# Mutating a minibinder against cytidylate kinase

The target is cytidylate kinase from Selenomonadaceae.

Target sequence: MLITIGRQYGAGGREVAELLAKELQLPLYDRKLVALIAEHLEKGCKLEELNLTYANLYGEESPYEHIFDNVIKNDDMFMFRPQAKAIRALAEQEGSGIFVGRCANYILDDHKAFSFFIVADDEFRKTRGKLVYHKSLDELKKEDKKRASYYNYYTSLNWGDAKDYDLVINTGKTGIEGAVKIIKDYVMSHSN

Starting binder: MKLLAVKRYDSDDDDDDDPNYRIILLLFRDDDGELVRILIAQDADGNPITIVILTDDGIKTYTV

Backbone model:
Amino acid sequence: MLITIGRQYGAGGREVAELLAKELQLPLYDRKLVALIAEHLEKGCKLEELNLTYANLYGEESPYEHIFDNVIKNDDMFMFRPQAKAIRALAEQEGSGIFVGRCANYILDDHKAFSFFIVADDEFRKTRGKLVYHKSLDELKKEDKKRASYYNYYTSLNWGDAKDYDLVINTGKTGIEGAVKIIKDYVMSHSN
Amino acid sequence: MKLLAVKRYDSDDDDDDDPNYRIILLLFRDDDGELVRILIAQDADGNPITIVILTDDGIKTYTV
């Protein structure tokens, strides 16, 4: 079972994905986990990591932390093509999972994935941004603009466009748990 | 199998809605001297959700 979740920042899309992963017993793949898997698929386990075997396991930050941060922040590792390859490899090799963001609905369109987009009204997102993320509504909207620019550039579609998803769900109306119930009921009725 | 390093990855401001995210990377050397990466994705409470084992032979994922 393959599920993709796009979301507005502050609509609780990550929390929906986490609860859904627990209830359906599916692996959850976020941006960071996909990037680390993409790095492995591109580079493998490199001999350079052996040269840094001075890492203290129990008392200090590993020298590997610096190396891994540079690799993940490398433009090649955050580019669409390596991440798309990782998402496809996970879908084909493991056959199941929940993918958060990274154009996964577009990348897995031919893999019979169930796709959802999580939205909420500005007041819901403003309150949640302040309490959970310590961010203003303007900061949340700035992040949404970055997500839209990335998605629109690589897919030639419009981010959050309802026709590109099975359902668009407003967590300001349903709540987070209500959205999980809707998605679970939808995927269970369409998997039979 | 010998544990060589531990790294914690926090959420990236650009793409992650969860301020309490975590991925723990464990780097091991197995008994044949090969490197093994284990990625542990955690929820906000620190409970594992997804475990990914990365080797030269491929990817293997587990749910918890």

Every structure and change in binding here comes from prediction, not experiment.

## 1. K7H/D16Q/T50W

K7H/D16Q/T50W ranks far worse than the starting binder. Binder K7 originally forms salt bridges with target E65 and D69, which a mostly neutral histidine is unlikely to keep. T50W removes a hydroxyl that hydrogen-bonds to the target's L28 backbone, while D16 is peripheral. The mutant cannot be placed reliably, so these causes are inferred.

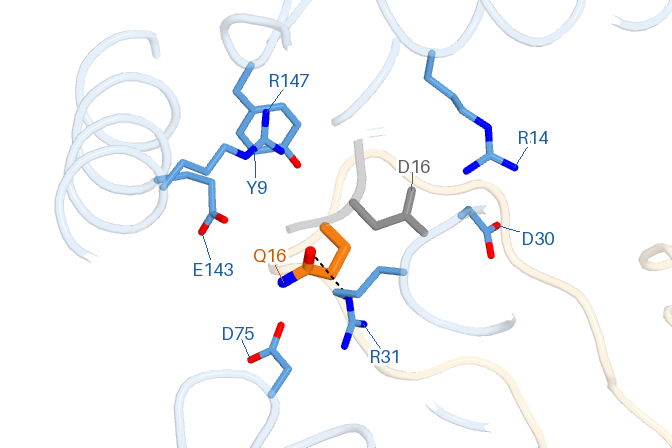
D16Q near target Y9, R31 and R147, with the old side chain gray, the new one orange and target residues blue. Each close-up shows one of several predicted models, with close polar atoms joined by dashes; the description keeps to bonds found in a majority of the models.

## 2. L3K/K7A/I23R

L3K/K7A/I23R also brings a large predicted loss. Binder L3 is marginal, but alanine removes K7's charge, and arginine replaces an isoleucine nestled against target K32, L33 and L36. Either could hurt, though there is no dependable complex to check.

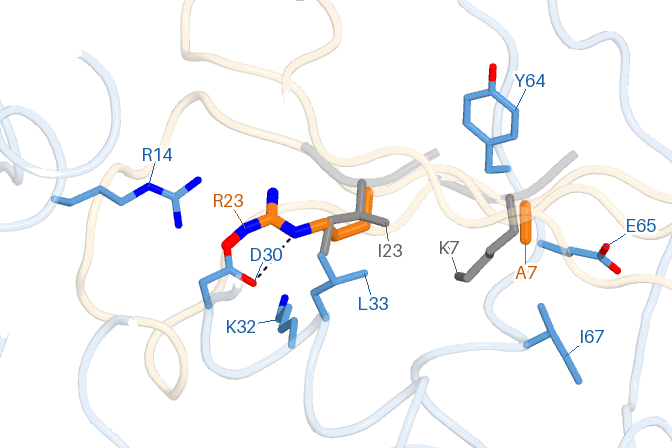
I23R and K7A with target K32, L33 and E65.

## 3. L39M/I49L

L39M/I49L ranks about level, so the starting binder remains the current lead. Binder M39 keeps leucine's contacts with target L33 and L36, while L49 stays on target L28 and trades E18 for K22. Both sites seem to tolerate these similar hydrophobic residues.

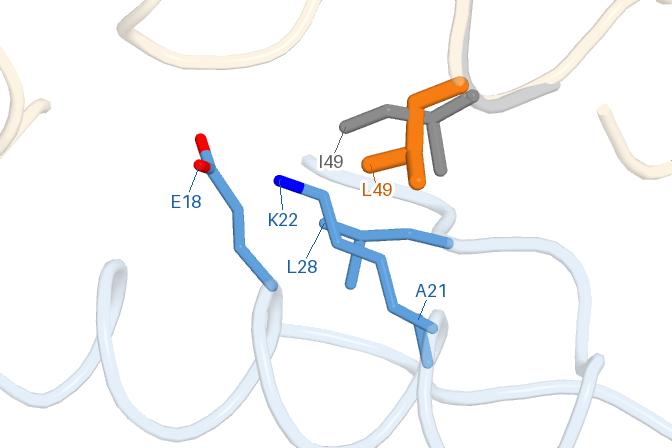
I49L beside target E18, K22 and L28.

## 4. D10R/D13Y

D10R/D13Y leaves predicted binding essentially unchanged and is not kept. Both aspartates only graze the target. Binder R10 now makes a backbone hydrogen bond with target K32, and Y13 rests against K32 and K73. Losses elsewhere, including binder D17's salt bridge to target R7, may offset this.

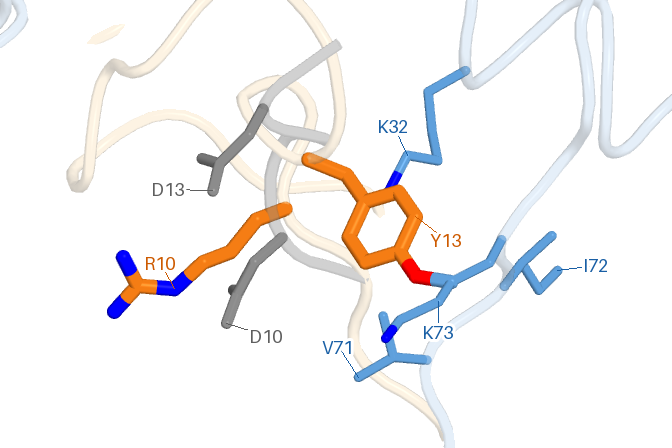
D13Y and D10R near target K32 and K73, with the old binder laid onto the new pose.

## 5. R37F/L39V

R37F/L39V comes out far behind in the prediction. Phenylalanine cannot reproduce binder R37's salt bridges to target E39 and E49 or its hydrogen bond to the G44 backbone. Valine may also be too short to span target L33 and L36. No trustworthy structure emerges to test either idea.

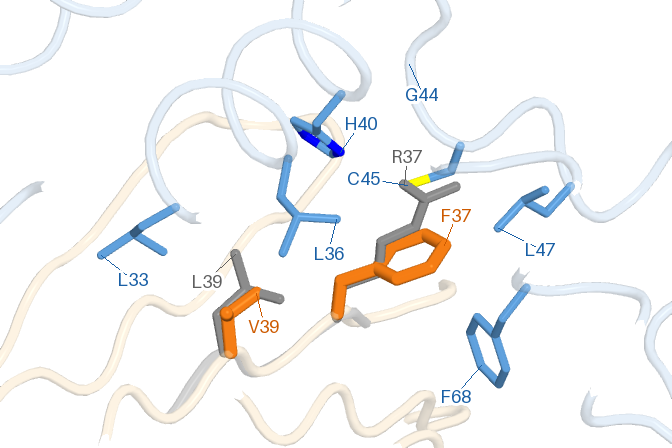
R37F and L39V with target L33, L36 and G44.

## 6. R37K/T63Q

R37K/T63Q roughly ties with the current lead in the prediction and is set aside. Binder K37 loses arginine's salt bridges but still bonds to the target's G44 backbone, suggesting those bridges are dispensable here. Binder Q63 covers target Q25, L26 and P27, as threonine does.

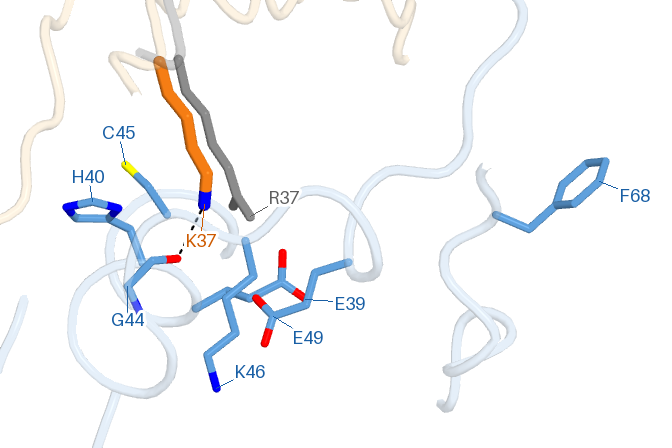
R37K near target E39, G44 and E49.

## 7. Y9M/T63W

Y9M/T63W is predicted to diminish binding. Binder Y9 lies against target K32, L36, F68 and I72, whereas methionine holds only L36 and I72. Binder W63 retains its packing and adds a hydrogen bond to the target's Q25 backbone, so the missing ring at position 9 is the likelier cause.

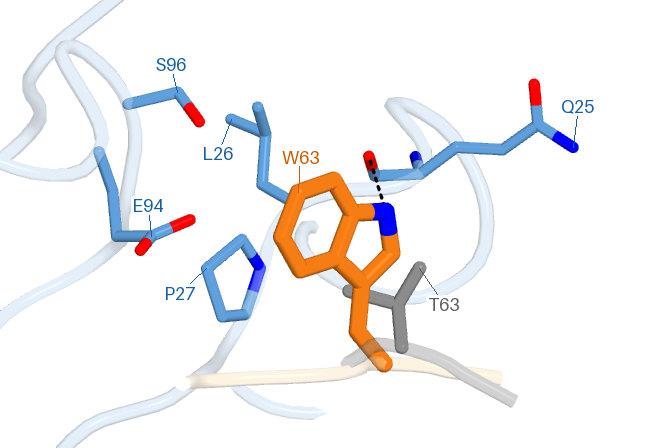
T63W beside target Q25, L26 and P27.

## 8. L3I/V6D

L3I/V6D ranks worse. Binder position 3 skims target L57 either way, and D6 loses valine's faint contacts with target L57 and S62. The contacts explain little, although aspartate's low preference for strands might matter.

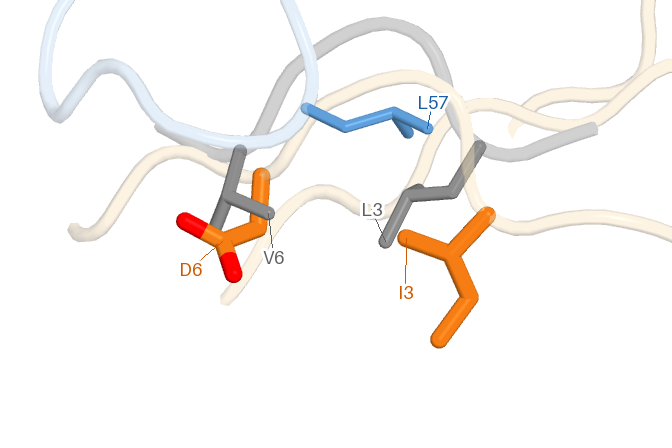
L3I and V6D near target L57.

## 9. K7R/L27P

The prediction puts K7R/L27P behind the current lead. Binder R7 stays against target F68 but, despite its charge, loses the salt bridges to E65 and D69. Binder R37 also loses its bridge to target E39. Position 27 makes little contact, but proline lacks a backbone NH and may distort that binder strand.

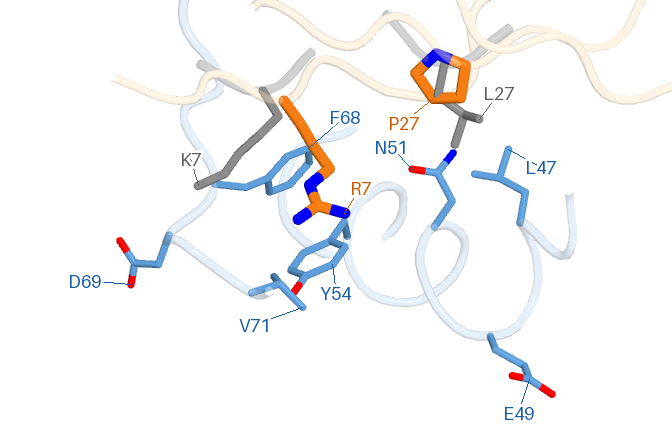
K7R and L27P with target N51, F68 and D69.

## 10. D10M/I23K

D10M/I23K gives a predicted loss. Binder K23 gains a salt bridge to target D30, but leaves L36 and approaches the positively charged R14. Position 10 gives up only a glancing contact, so I suspect charge suits position 23 poorly.

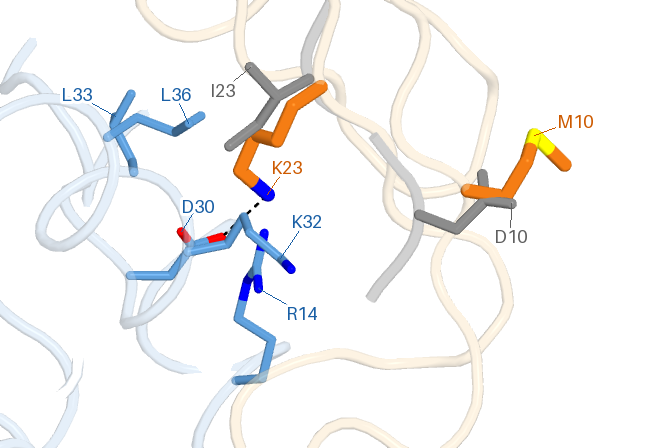
I23K and D10M with target R14, D30 and L36.

## 11. D18A/A41N/T61I

D18A/A41N/T61I comes out ahead in the prediction and becomes the current lead. Binder A18 still touches target R14 but no longer puts an acid near target E18. Where A41 hardly reaches the target, N41 hydrogen-bonds to target R14 and the L28 backbone and leans on L33.

Binder I61 gives up hydrogen bonds to target Y29 and E94 but extends its packing to L90, which suits a larger nonpolar side chain. Any of these mutations could contribute.

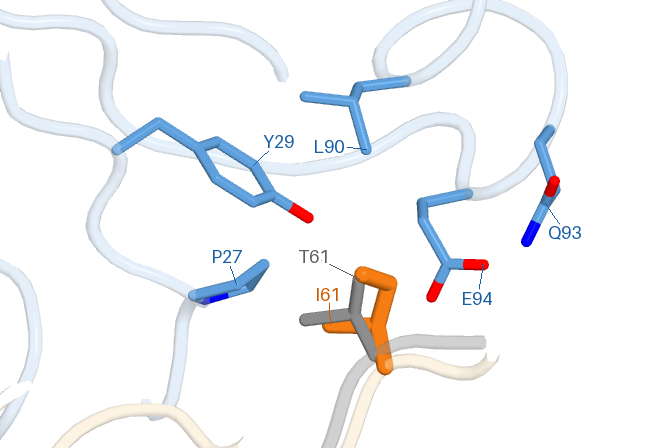
T61I among target P27, Y29, L90 and E94.

## 12. A5K/D16N

A5K/D16N is predicted to boost binding further and is carried forward. Binder position 5 exchanges packing against target Y64 for a salt bridge with E65, while position 16 loses a backbone hydrogen bond to target Y9. The binder also shifts, pairing its R22 with target E18, albeit near R14. The new charge pairs plausibly outweigh the losses.

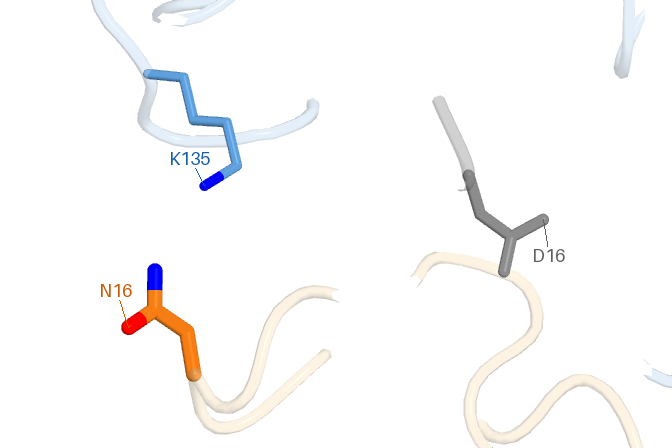
D16N near target K135, with the old binder superimposed on the new pose.

## 13. I23Y/T50R/T63L

I23Y/T50R/T63L ranks far worse than the current lead. Tyrosine may crowd the spot binder I23 fills against target K32, L33 and L36, and T50R removes the hydroxyl bonded to the target's L28 backbone. Position 63, beside target Q25 and L26, has already accepted glutamine and seems less suspect. Without a reliable complex, this stays tentative.

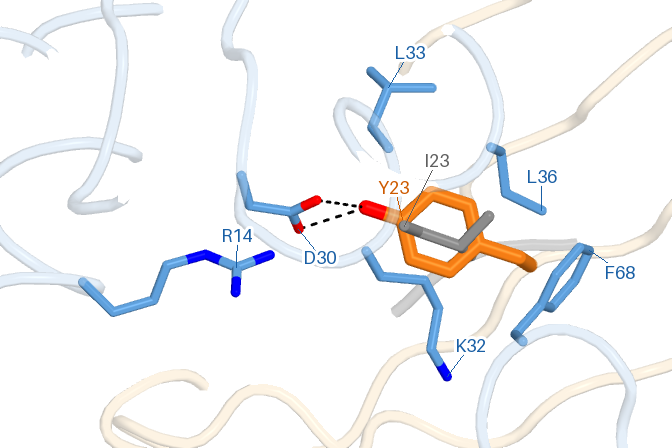
I23Y among target K32, L33 and L36.

## 14. D14E/L39V/T50I

A large predicted loss follows D14E/L39V/T50I. The binder shifts, and its E14 stays peripheral. V39 keeps target L36 but loses L33, which leucine and methionine both reach. I50 gains packing against target Y29 and L33 but cannot hydrogen-bond to the L28 backbone. Reach at 39 and the hydroxyl at 50 are both plausible explanations.

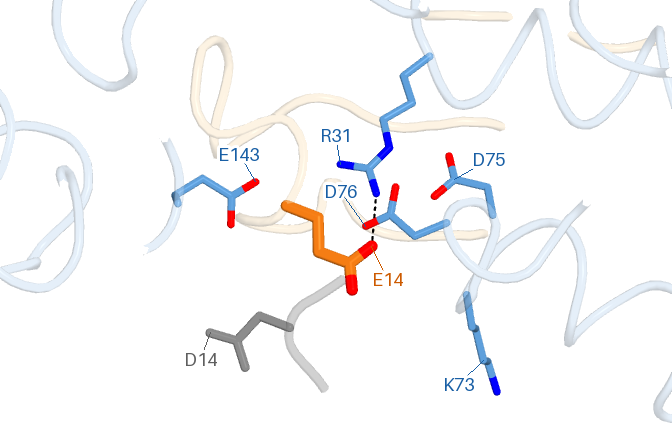
D14E near target R31 and E143, with the old binder overlaid on the new pose.

## 15. R22Q/L35I

R22Q/L35I falls behind in the prediction. Binder Q22 escapes the like charge of target R14 but forfeits the salt bridge to E18. Binder L35 sits against target C45, E48, E49 and L52, whereas the differently branched isoleucine meets C45 and L47. Either change could be responsible.

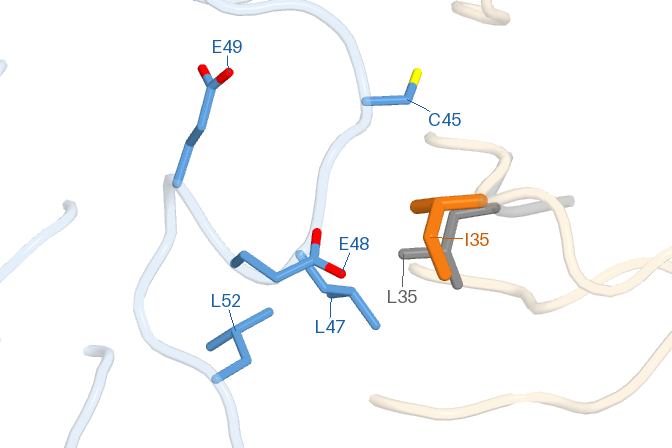
L35I near target C45, L47, E48 and L52.

## 16. Y21K/D56K

Y21K/D56K ranks better and takes over as the current lead. Neither binder loop position contacts the target consistently, before or after, so contacts do not explain the predicted gain. The added positive charge might act at longer range.

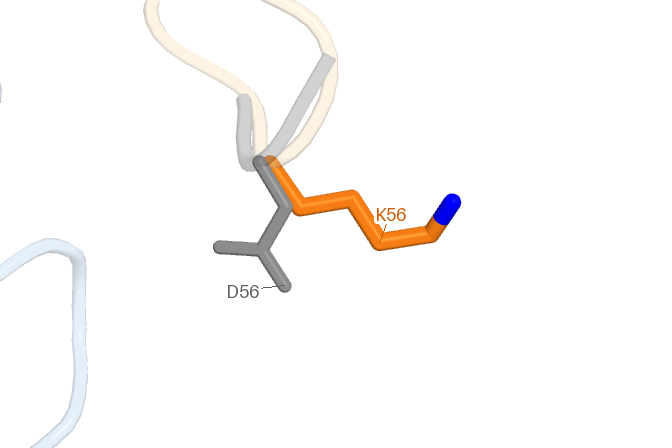
D56K, with no target residue close enough to draw.

## 17. L35E/R37E

L35E/R37E is predicted to diminish binding sharply. In the current lead, binder R37 pairs with target E39 and E48 and hydrogen-bonds to H40 and the G44 backbone. E37 merely brushes target H40, E35 loses leucine's packing, and the binder moves. Repulsion from this acidic stretch of the target is a likely reason.

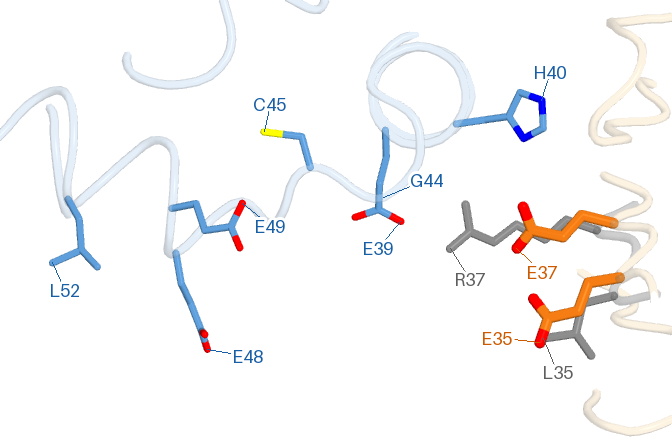
R37E and L35E with target E39, H40, E48 and E49.

## 18. L4W/N41W/I49V

L4W/N41W/I49V ranks far worse, with no credible bound structure. Binder N41 hydrogen-bonds to target R14, D30 and the L28 backbone, a polar niche that tryptophan probably overfills. Valine may also weaken position 49's packing against target E18 and L28, while L4 has little contact to lose.

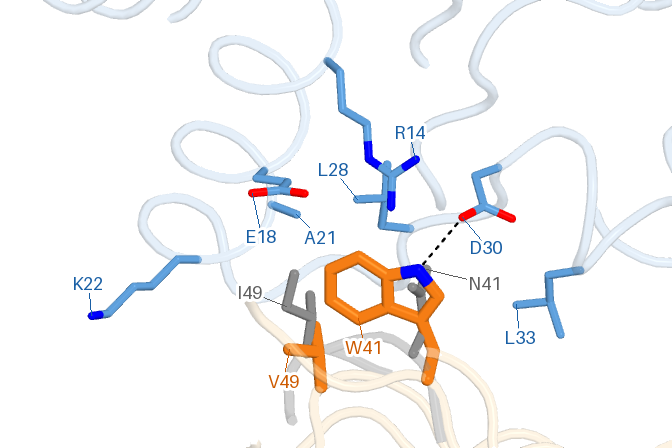
N41W and I49V with target R14, L28 and D30.

## What the predictions favor

The best design is mutant 16, which ranks far better than the start and carries A5K/D16N/D18A/Y21K/A41N/D56K/T61I.

Final binder: MKLLKVKRYDSDDDDNDAPNKRIILLLFRDDDGELVRILINQDADGNPITIVILTKDGIKIYTV

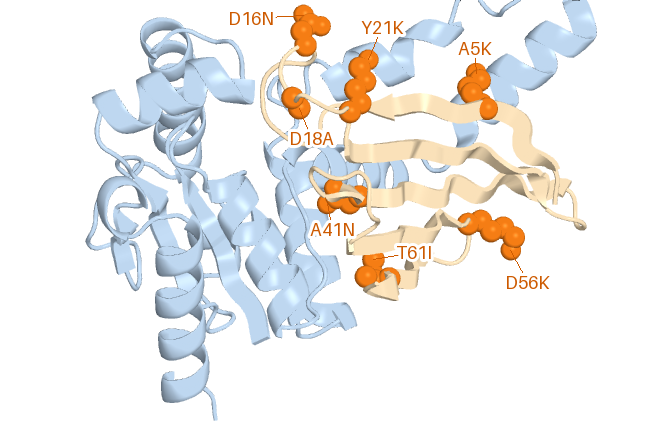
The final complex, with the target pale blue, the binder pale orange and side chains that differ from the start as orange spheres.

The predictions favor a hydrophobic strand face. Binder I23, L39, V52 and L54 cover the target helix bearing L33, L36 and I37, aromatic Y9 meets target L36 and I72, and I61 reaches target Y29 and L90. Leucine appears to suit binder position 35, leucine or methionine 39, and isoleucine or leucine 49. Small polar side chains, N41 and T50, bond to the target's L28 backbone.

Around that face, the models favor complementary charges: binder K5 and K7 with target E65 and D69, binder R22 with target E18, and binder R37 with target E39 and E48. The binder's acidic D12 and D13 pair with target R7 and R147.

Because the mutations come in groups, the warnings are inferences. The predictions argue against acids at binder positions 35 and 37, charge or bulk at 23, valine at 39, a large ring at 41, proline or aspartate at strand positions 27 and 6 respectively, and replacing K7, Y9 or T50.